Q: What surface of the target does this binder cover, and what holds it there? The target is a deazaflavin-dependent oxidoreductase of the nitroreductase family, from Actinomycetota, and the design is a 78-residue minibinder.

The target sequence is: MSQYEPSPWEPIADHVERYLSTNGEDGFLWEGAETIVLTTTGAKSGKLRRTPLIRVTDGERYFCVASMGGAPNNPQWFHNMVANPSVTVQDRADVHNLVARVATPEEKAKYWSIATAAWPAYDAYQASTERDIPLVICEKA

The starting binder is: NKFGLNLSKEAKKELKQFIEAYIKEGGLILYKSLKKALERRIGKYASEETIEKVADELLVFMNFNFKKLMEFKKWVEQ

The two are predicted to dock like this:
């Protein structure tokens, strides 16, 4: 909790607060999809940043999709995890300390169907942008 | 009126700043979190009905249609 910097964009900060204070009871389901809260270290500030994401997992690892609904630029949390790959994923009451890395093209091709099974719109997001949407693999060290 | 909204100059100024912050931060949006933030930002300039309509539009744009979000942003900028 020390060093946490809430998002300056209130809906994210509110979602994170609801999720963490209720162990996901409030905030786990979003438009019928399951969610997690990703914690990264701010690349410039060094403070903890938290962002809700679609829950994508194969039971062993978590996957984070840097889609931003098809926006042309990668989200800030992606840049944070590249700078410092030590991340935390909170899945309801379960908190996992993991190491993040960007999937290779072969890994993205292998695992993308797990992401689209969780949130089918990822295919539409990828089709709507020339950006190659990163897939981030989070697993134990 | 392209979006069917009647927004004061003050509400538009707040919405511009709100959308700019979203573009920088990104992330998933719960409707109730979005509505709460809009009530705080534009509640003194807009009716509850107007806030709900803005929340409905932004929820869709932010989660599913970035092009429409940018069109909406331009519209609030005049």
């Amino acid at each position: 909790m020390s060093q946490y910097e809430p998002s300056p964009w209130e809906p994210i900060a509110d979602h994170v607060e609801r999720y963490l204070s209720t162990n996901g009871e409030d905030g786990f389901l979003w438009e019928g999809a399951e969610t997690i809260v990703l914690t990264t270290t701010g690349a410039k500030s060094g403070k903890l940043r938290r962002t809700p994401l679609i829950r994508v997992t194969d039971g062993e690892r978590y996957f984070c999709v840097a889609s931003m609904g098809g926006a042309p630029n990668n989200p800030q949390w992606f840049h944070n995890m590249v700078a410092n790959p030590s991340v935390t994923v909170q899945d309801r009451a379960d908190v996992h300390n993991l190491v993040a890395r960007v999937a290779t093209p072969e890994e993205k091709a292998k695992y993308w169907s797990i992401a689209t099974a969780a949130w089918p719109a990822y295919d539409a997001y990828q089709a709507s942008t020339e950006r190659d949407i990163p897939l981030v693999i989070c697993e134990k060290a | 009126n392209k979006f069917g909204l009647n927004l004061s100059k003050e509400a538009k100024k707040e919405l511009k700043q709100f959308i700019e912050a979203y573009i920088k931060e990104g992330g998933l949006i719960l409707y109730k979190s979005l509505k709460k933030a809009l009530e705080r930002r534009i509640g003194k300039y807009a009716s509850e009905e107007t806030i709900e309509k803005v929340a409905d539009e932004l929820l869709v744009f932010m989660n599913f249609n970035f092009k429409k979000l940018m069109e909406f942003k331009k519209w609030v900028e005049q």

A: It covers a patch of helices, loops and strands where tryptophans and prolines lie beside charged residues. Target W9 meets binder helices 1 and 3, target P11 meets helices 1 and 2, and target W30 lies against the binder loop that follows helix 1. Target E10, D14, D26 and R49 form salt bridges with the binder. All structures and binding effects here are predictions, and none of these binders has been made or tested.

Q: With the starting binder as the baseline, what do Y22M and S33I do?

A: Together they are predicted to be harmful. Binder Y22 in helix 1 rests on target W9, while S33 in helix 2 touches target P11 and hydrogen-bonds to D14. Isoleucine cannot make a side-chain hydrogen bond and methionine has no ring, but the variant has no reliable pose, and either could be responsible.

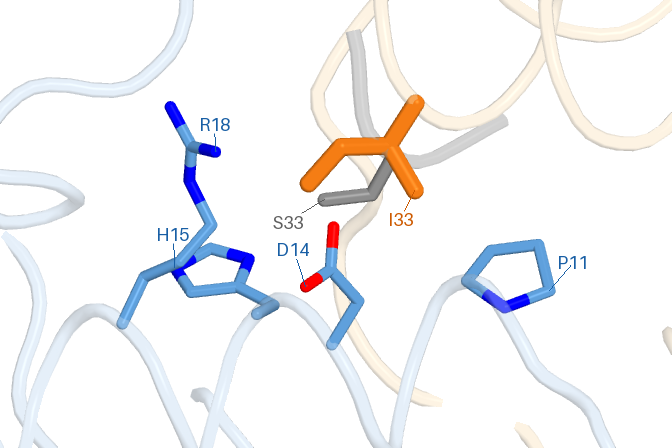
Binder S33I beside target P11, D14, H15 and R18, with the old side chain gray, the new one orange and target residues blue. The close-ups each come from a single predicted structure, whose polar contacts are dashed; a bond that most other predictions lack is treated as absent in the text.

Q: What about L34I in helix 2?

A: It is predicted to be harmless, with binding about unchanged. The leucine only grazes target P11, and isoleucine sits against it more fully. That extra contact brings no evident benefit, so the baseline keeps L34.

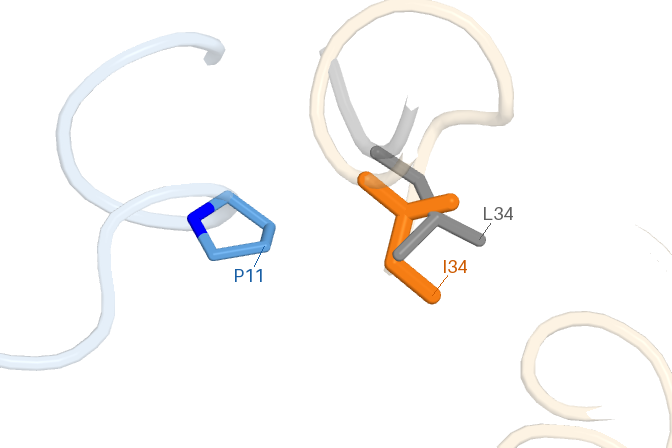
Binder L34I beside target P11.

Q: How do F18I and K32G fare?

A: This variant is predicted to bind worse. Binder F18 in helix 1 spans target W9 and P11, and K32 in helix 2 forms a salt bridge with target D26, though it also lies near the positive target R18. The variant cannot be placed with confidence. Losing the ring or loosening the helix with glycine might explain it.

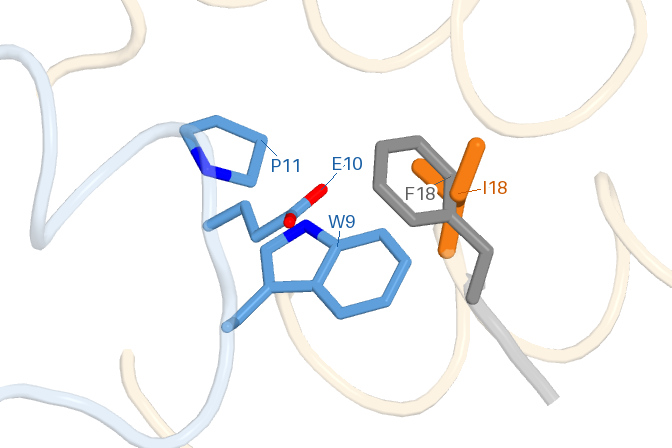
Binder F18I with target W9, E10 and P11.

Q: And L30M with M62V?

A: The pair is predicted to be damaging. Binder loop residue L30 lies against target H15, G27 and W30, and M62 in helix 3 reaches target W9. The shorter, branched valine may fall short of that tryptophan, but the new contacts are uncertain and this round cannot separate the substitutions.

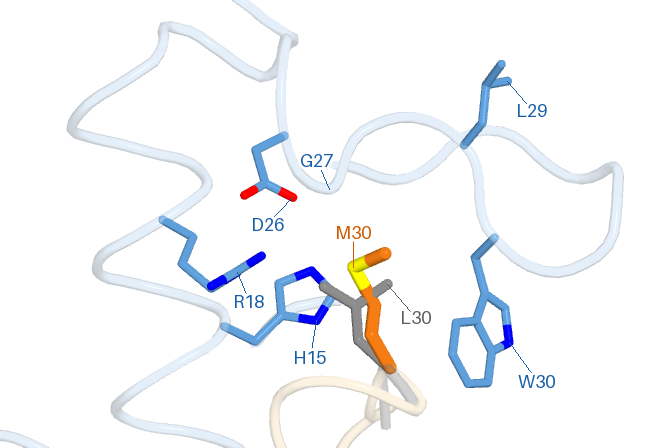
Binder L30M among target H15, R18, D26, G27, L29 and W30.

Q: What happens with Y22Q and K32R?

A: They are predicted to be harmful, and no dependable pose emerges. Arginine keeps the positive charge near target D26 and R18, whereas glutamine replaces the ring against target W9 with a polar amide. The latter is the bigger chemical change, though neither is isolated.

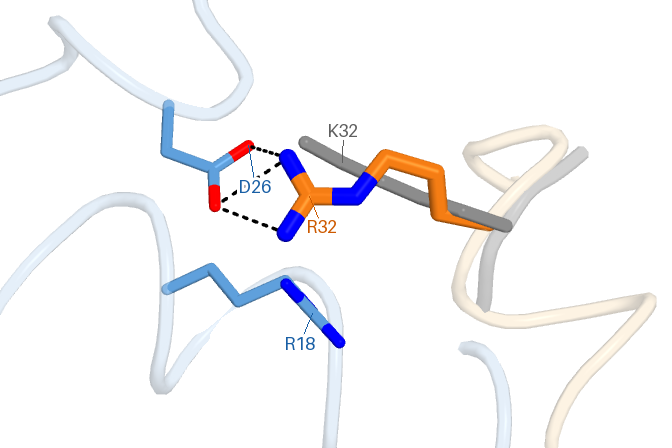
Binder K32R near target R18 and D26.

Q: What about F18L with L59P?

A: The design is predicted to bind worse. Leucine offers target W9 and P11 less surface than phenylalanine. Binder L59 hardly reaches target E31, so any cost of proline more likely comes from disrupting helix 3. Without a trustworthy pose, both remain inferences.

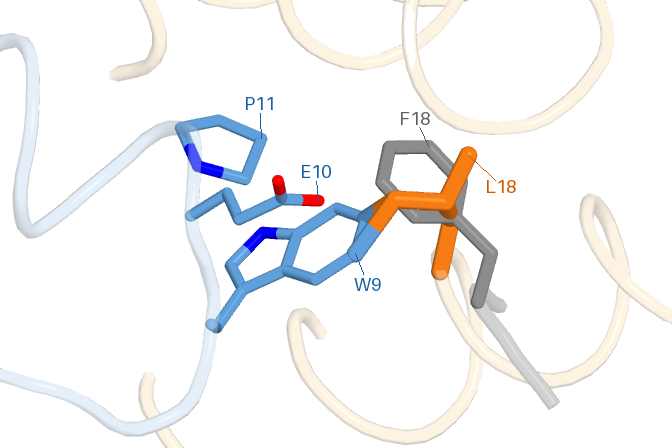
Binder F18L with target W9, E10 and P11.

Q: How do M62S and F66M compare with the baseline?

A: They are predicted to be damaging. Binder M62 contacts target W9, and F66 in helix 4 covers target A71 and P72. The variant's placement is unresolved, but both substitutions reduce nonpolar surface and could weaken packing at separate spots.

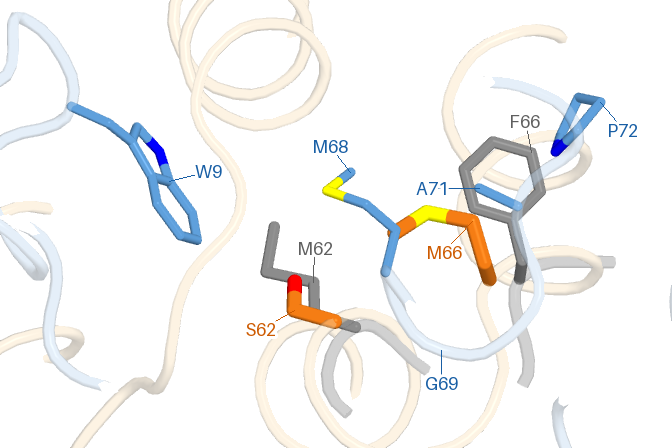
Binder F66M and M62S with target W9, M68, G69, A71 and P72.

Q: What does A37L do?

A: It is predicted to be harmful. Binder A37 in helix 2 sets its methyl group against target P11. Leucine yields no convincing pose, which suggests the gap is too narrow for it.

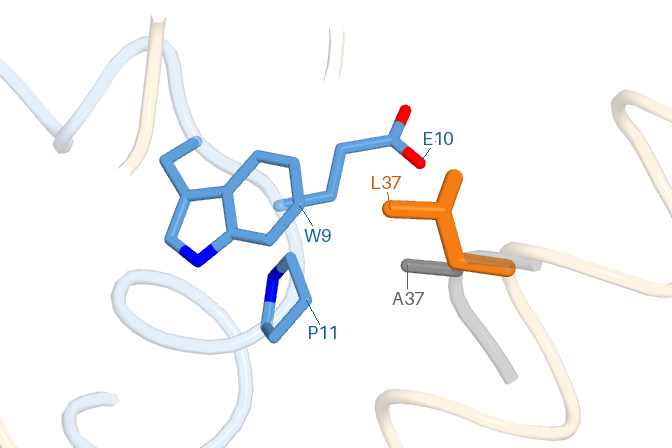
Binder A37L near target W9, E10 and P11.

Q: And Y22I?

A: This variant is predicted to bind worse, with no clear binding position. Here the loss of binder Y22 is isolated. Isoleucine is hydrophobic, so packing against target W9 seems to need more than that, perhaps the reach and flat face of a ring. The earlier methionine and glutamine variants fit this reading.

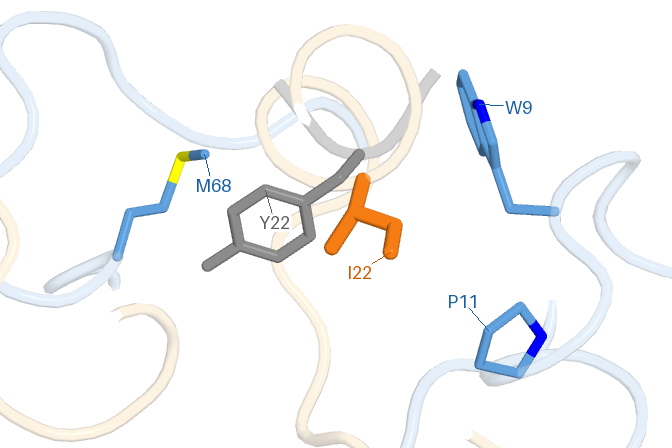
Binder Y22I with target W9, P11 and M68.

Q: What about N63M in helix 3?

A: It is predicted to be tolerated, with no real change. Both residues touch target W30 and make a backbone hydrogen bond to target Y125. Binder Y22 also gains contact with target M68, but the baseline keeps N63.

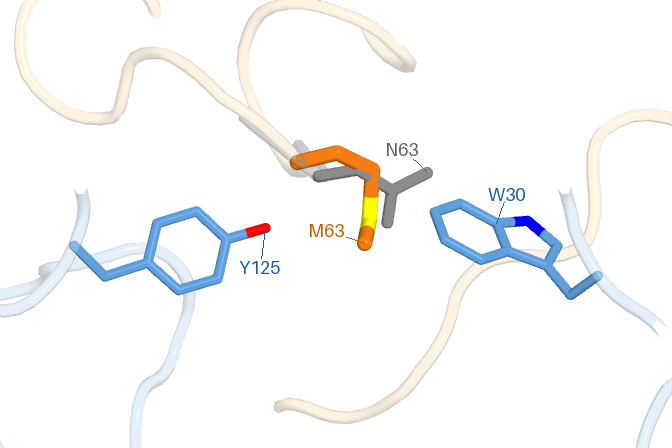
Binder N63M with target W30 and Y125.

Q: And N63W at the same position?

A: That substitution is predicted to be damaging. The contacts with target W30 and Y125 can no longer be assigned reliably. Since asparagine and flexible methionine both fit, the large, rigid indole probably crowds the site.

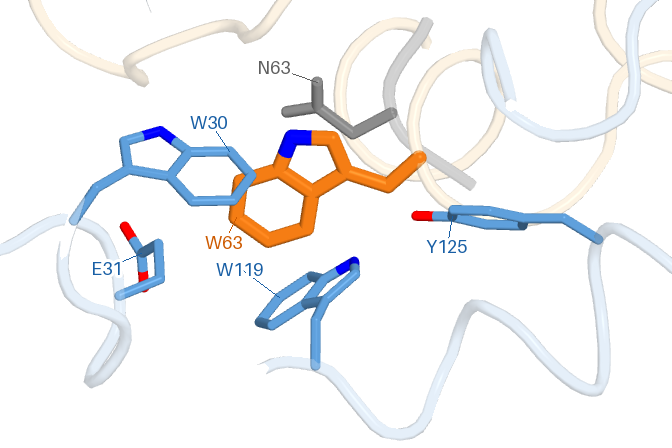
Binder N63W with target W30, E31, W119 and Y125.

Q: What comes of combining Y22I with R41Y?

A: The combination is predicted to be harmful and gives no credible pose. It removes the ring against target W9 and the charge with which binder R41, in helix 2, pairs with target E10. Y22I is unfavorable alone, so the cost of R41Y is unknown.

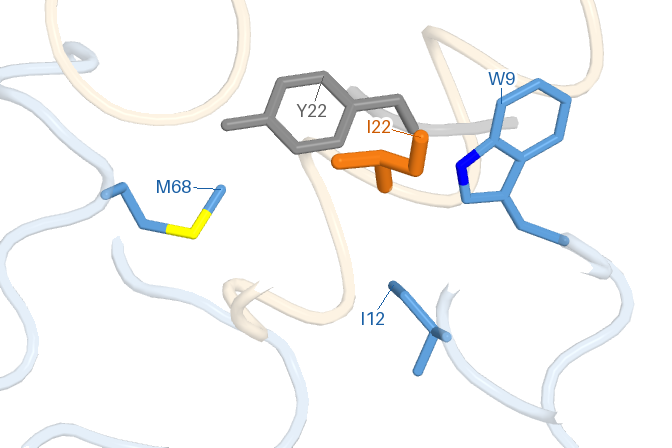
Binder Y22I with target W9, I12 and M68.

Q: How do I29V and L30M fare in the loop?

A: This design is predicted to bind far better, and it becomes the baseline. Binder V29 keeps the backbone hydrogen bond to target W30 and adds contact with target W9. Binder M30 touches target H15, G27 and W30, just as leucine does. The smaller valine may let the loop settle closer, though neither substitution is tried alone. L30M also appears in the unfavorable pair with M62V, so its context matters.

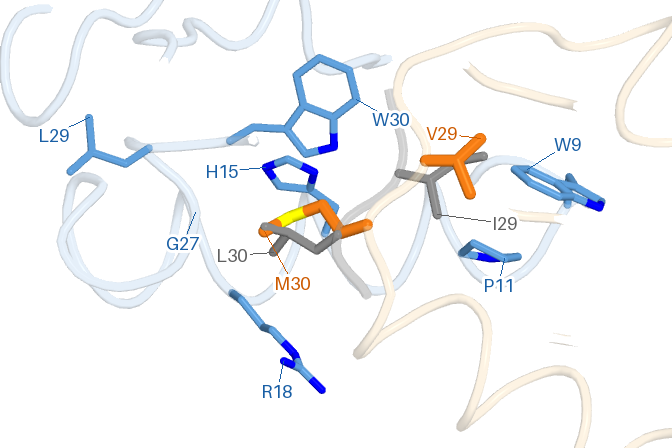
Binder L30M and I29V with target W9, P11, H15, R18, G27, L29 and W30.

Q: What does K32S do on that baseline?

A: It is predicted to be helpful and is carried forward. The lysine pairs with target D26 but puts a positive charge beside target R18. Serine gives up the salt bridge and hydrogen-bonds to that arginine, so relief of repulsion plausibly outweighs the loss. Binder M30 also trades contact with target G27 for R18, and binder L28 loses target T35.

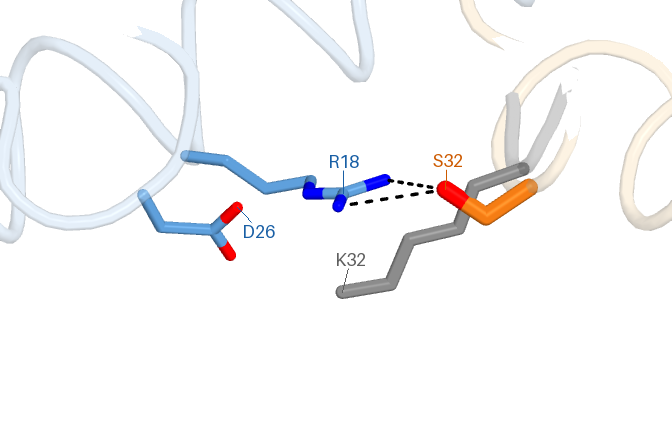
Binder K32S near target R18 and D26.

Q: What about G26H with L34D?

A: They are predicted to be severely damaging, and the baseline stands. Binder loop residue G26 only brushes target W9, I12 and M68, as binder L34 does target P11. The variant has no reliable pose, and such light contacts explain little. Histidine may crowd or strain the loop, or aspartate may bring charge into a nonpolar spot.

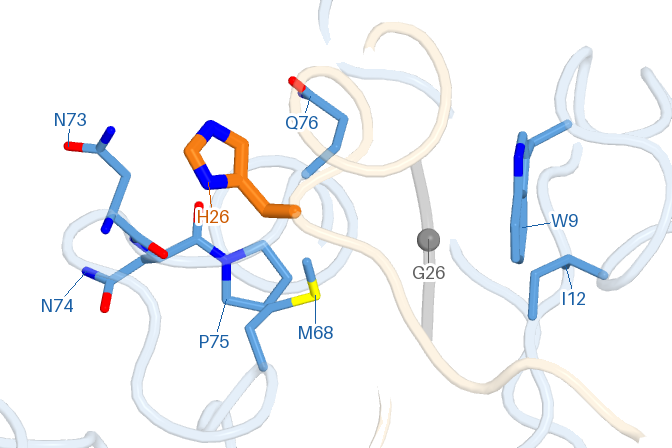
Binder G26H, laid onto the baseline's pose, with target W9, I12, M68, N73, N74, P75 and Q76.

Q: And A21G in helix 1?

A: It is predicted to be highly advantageous and joins the baseline. Alanine presses against target W9, while glycine scarcely meets it. The contacts alone do not explain the gain. Removing the methyl may give the tryptophan room to sit better among its other partners, despite glycine's usual cost in a helix.

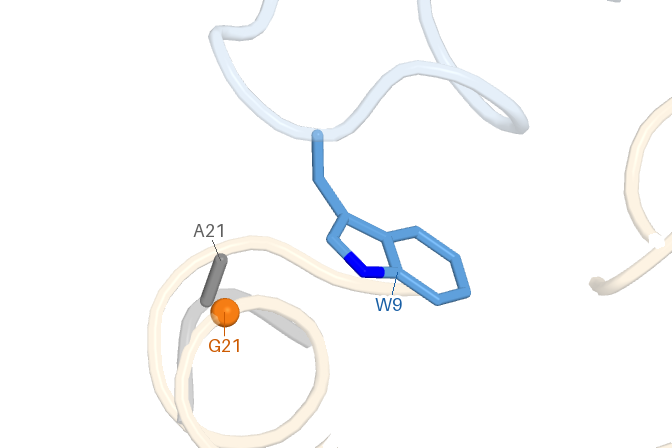
Binder A21G beside target W9.

Q: What does F18S do?

A: The variant is predicted to bind far worse, so binder F18 stays. In this baseline it lies against target W9 and P11 and makes a backbone hydrogen bond to W9. Serine keeps only the packing with W9. Binder Y22 also loses target M68, and binder M30 loses target R18, suggesting that the ring helps seat the wider interface.

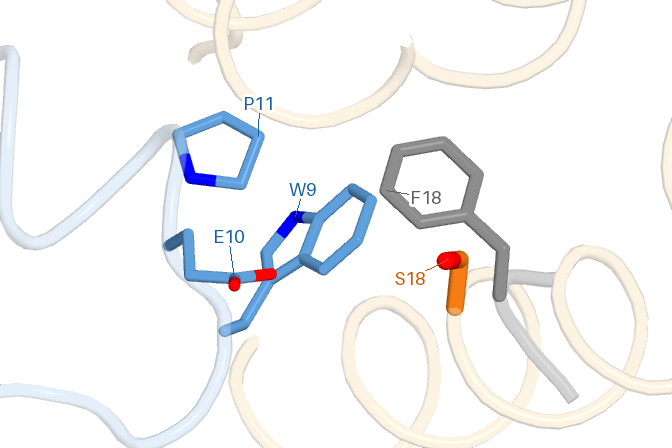
Binder F18S with target W9, E10 and P11.

Q: Which design is best overall?

A: The one carrying A21G, I29V, L30M and K32S, which has a confidently modelled interface and is predicted to bind far better than the start.

Its sequence is: NKFGLNLSKEAKKELKQFIEGYIKEGGLVMYSSLKKALERRIGKYASEETIEKVADELLVFMNFNFKKLMEFKKWVEQ

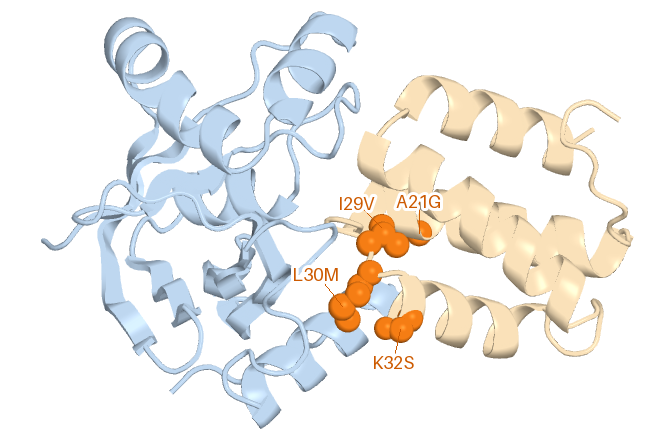
The whole final complex, with the target pale blue, the binder pale orange and side chains that differ from the start as orange spheres.

Q: What does this target want from a binder?

A: The predictions favor a nonpolar cradle for target W9, built from the binder's aromatic F18 and Y22 along with V29 and M62, with glycine at binder position 21 apparently leaving room. Target P11 is best met by binder F18 and a small residue at 37. Around target W30, they favor the hydrophobic binder loop of L28, V29 and M30, with its backbone hydrogen bond. Binder F64 covers target W119 and A121, and binder F66 covers target A71 and P72, though neither ring's contribution is isolated.

On the polar side, they favor a small, neutral hydrogen-bonding residue at binder position 32, facing target R18. The best design also retains binder S33 and K36 against target D14, binder R41 against target E10, and binder E25 against target R49.

They argue against removing the rings at binder positions 18 and 22, placing leucine at 37, or placing tryptophan at 63. On the weaker evidence of paired substitutions, they also discourage shortening binder M62, putting proline in helix 3, enlarging G26, and introducing a charge at 34.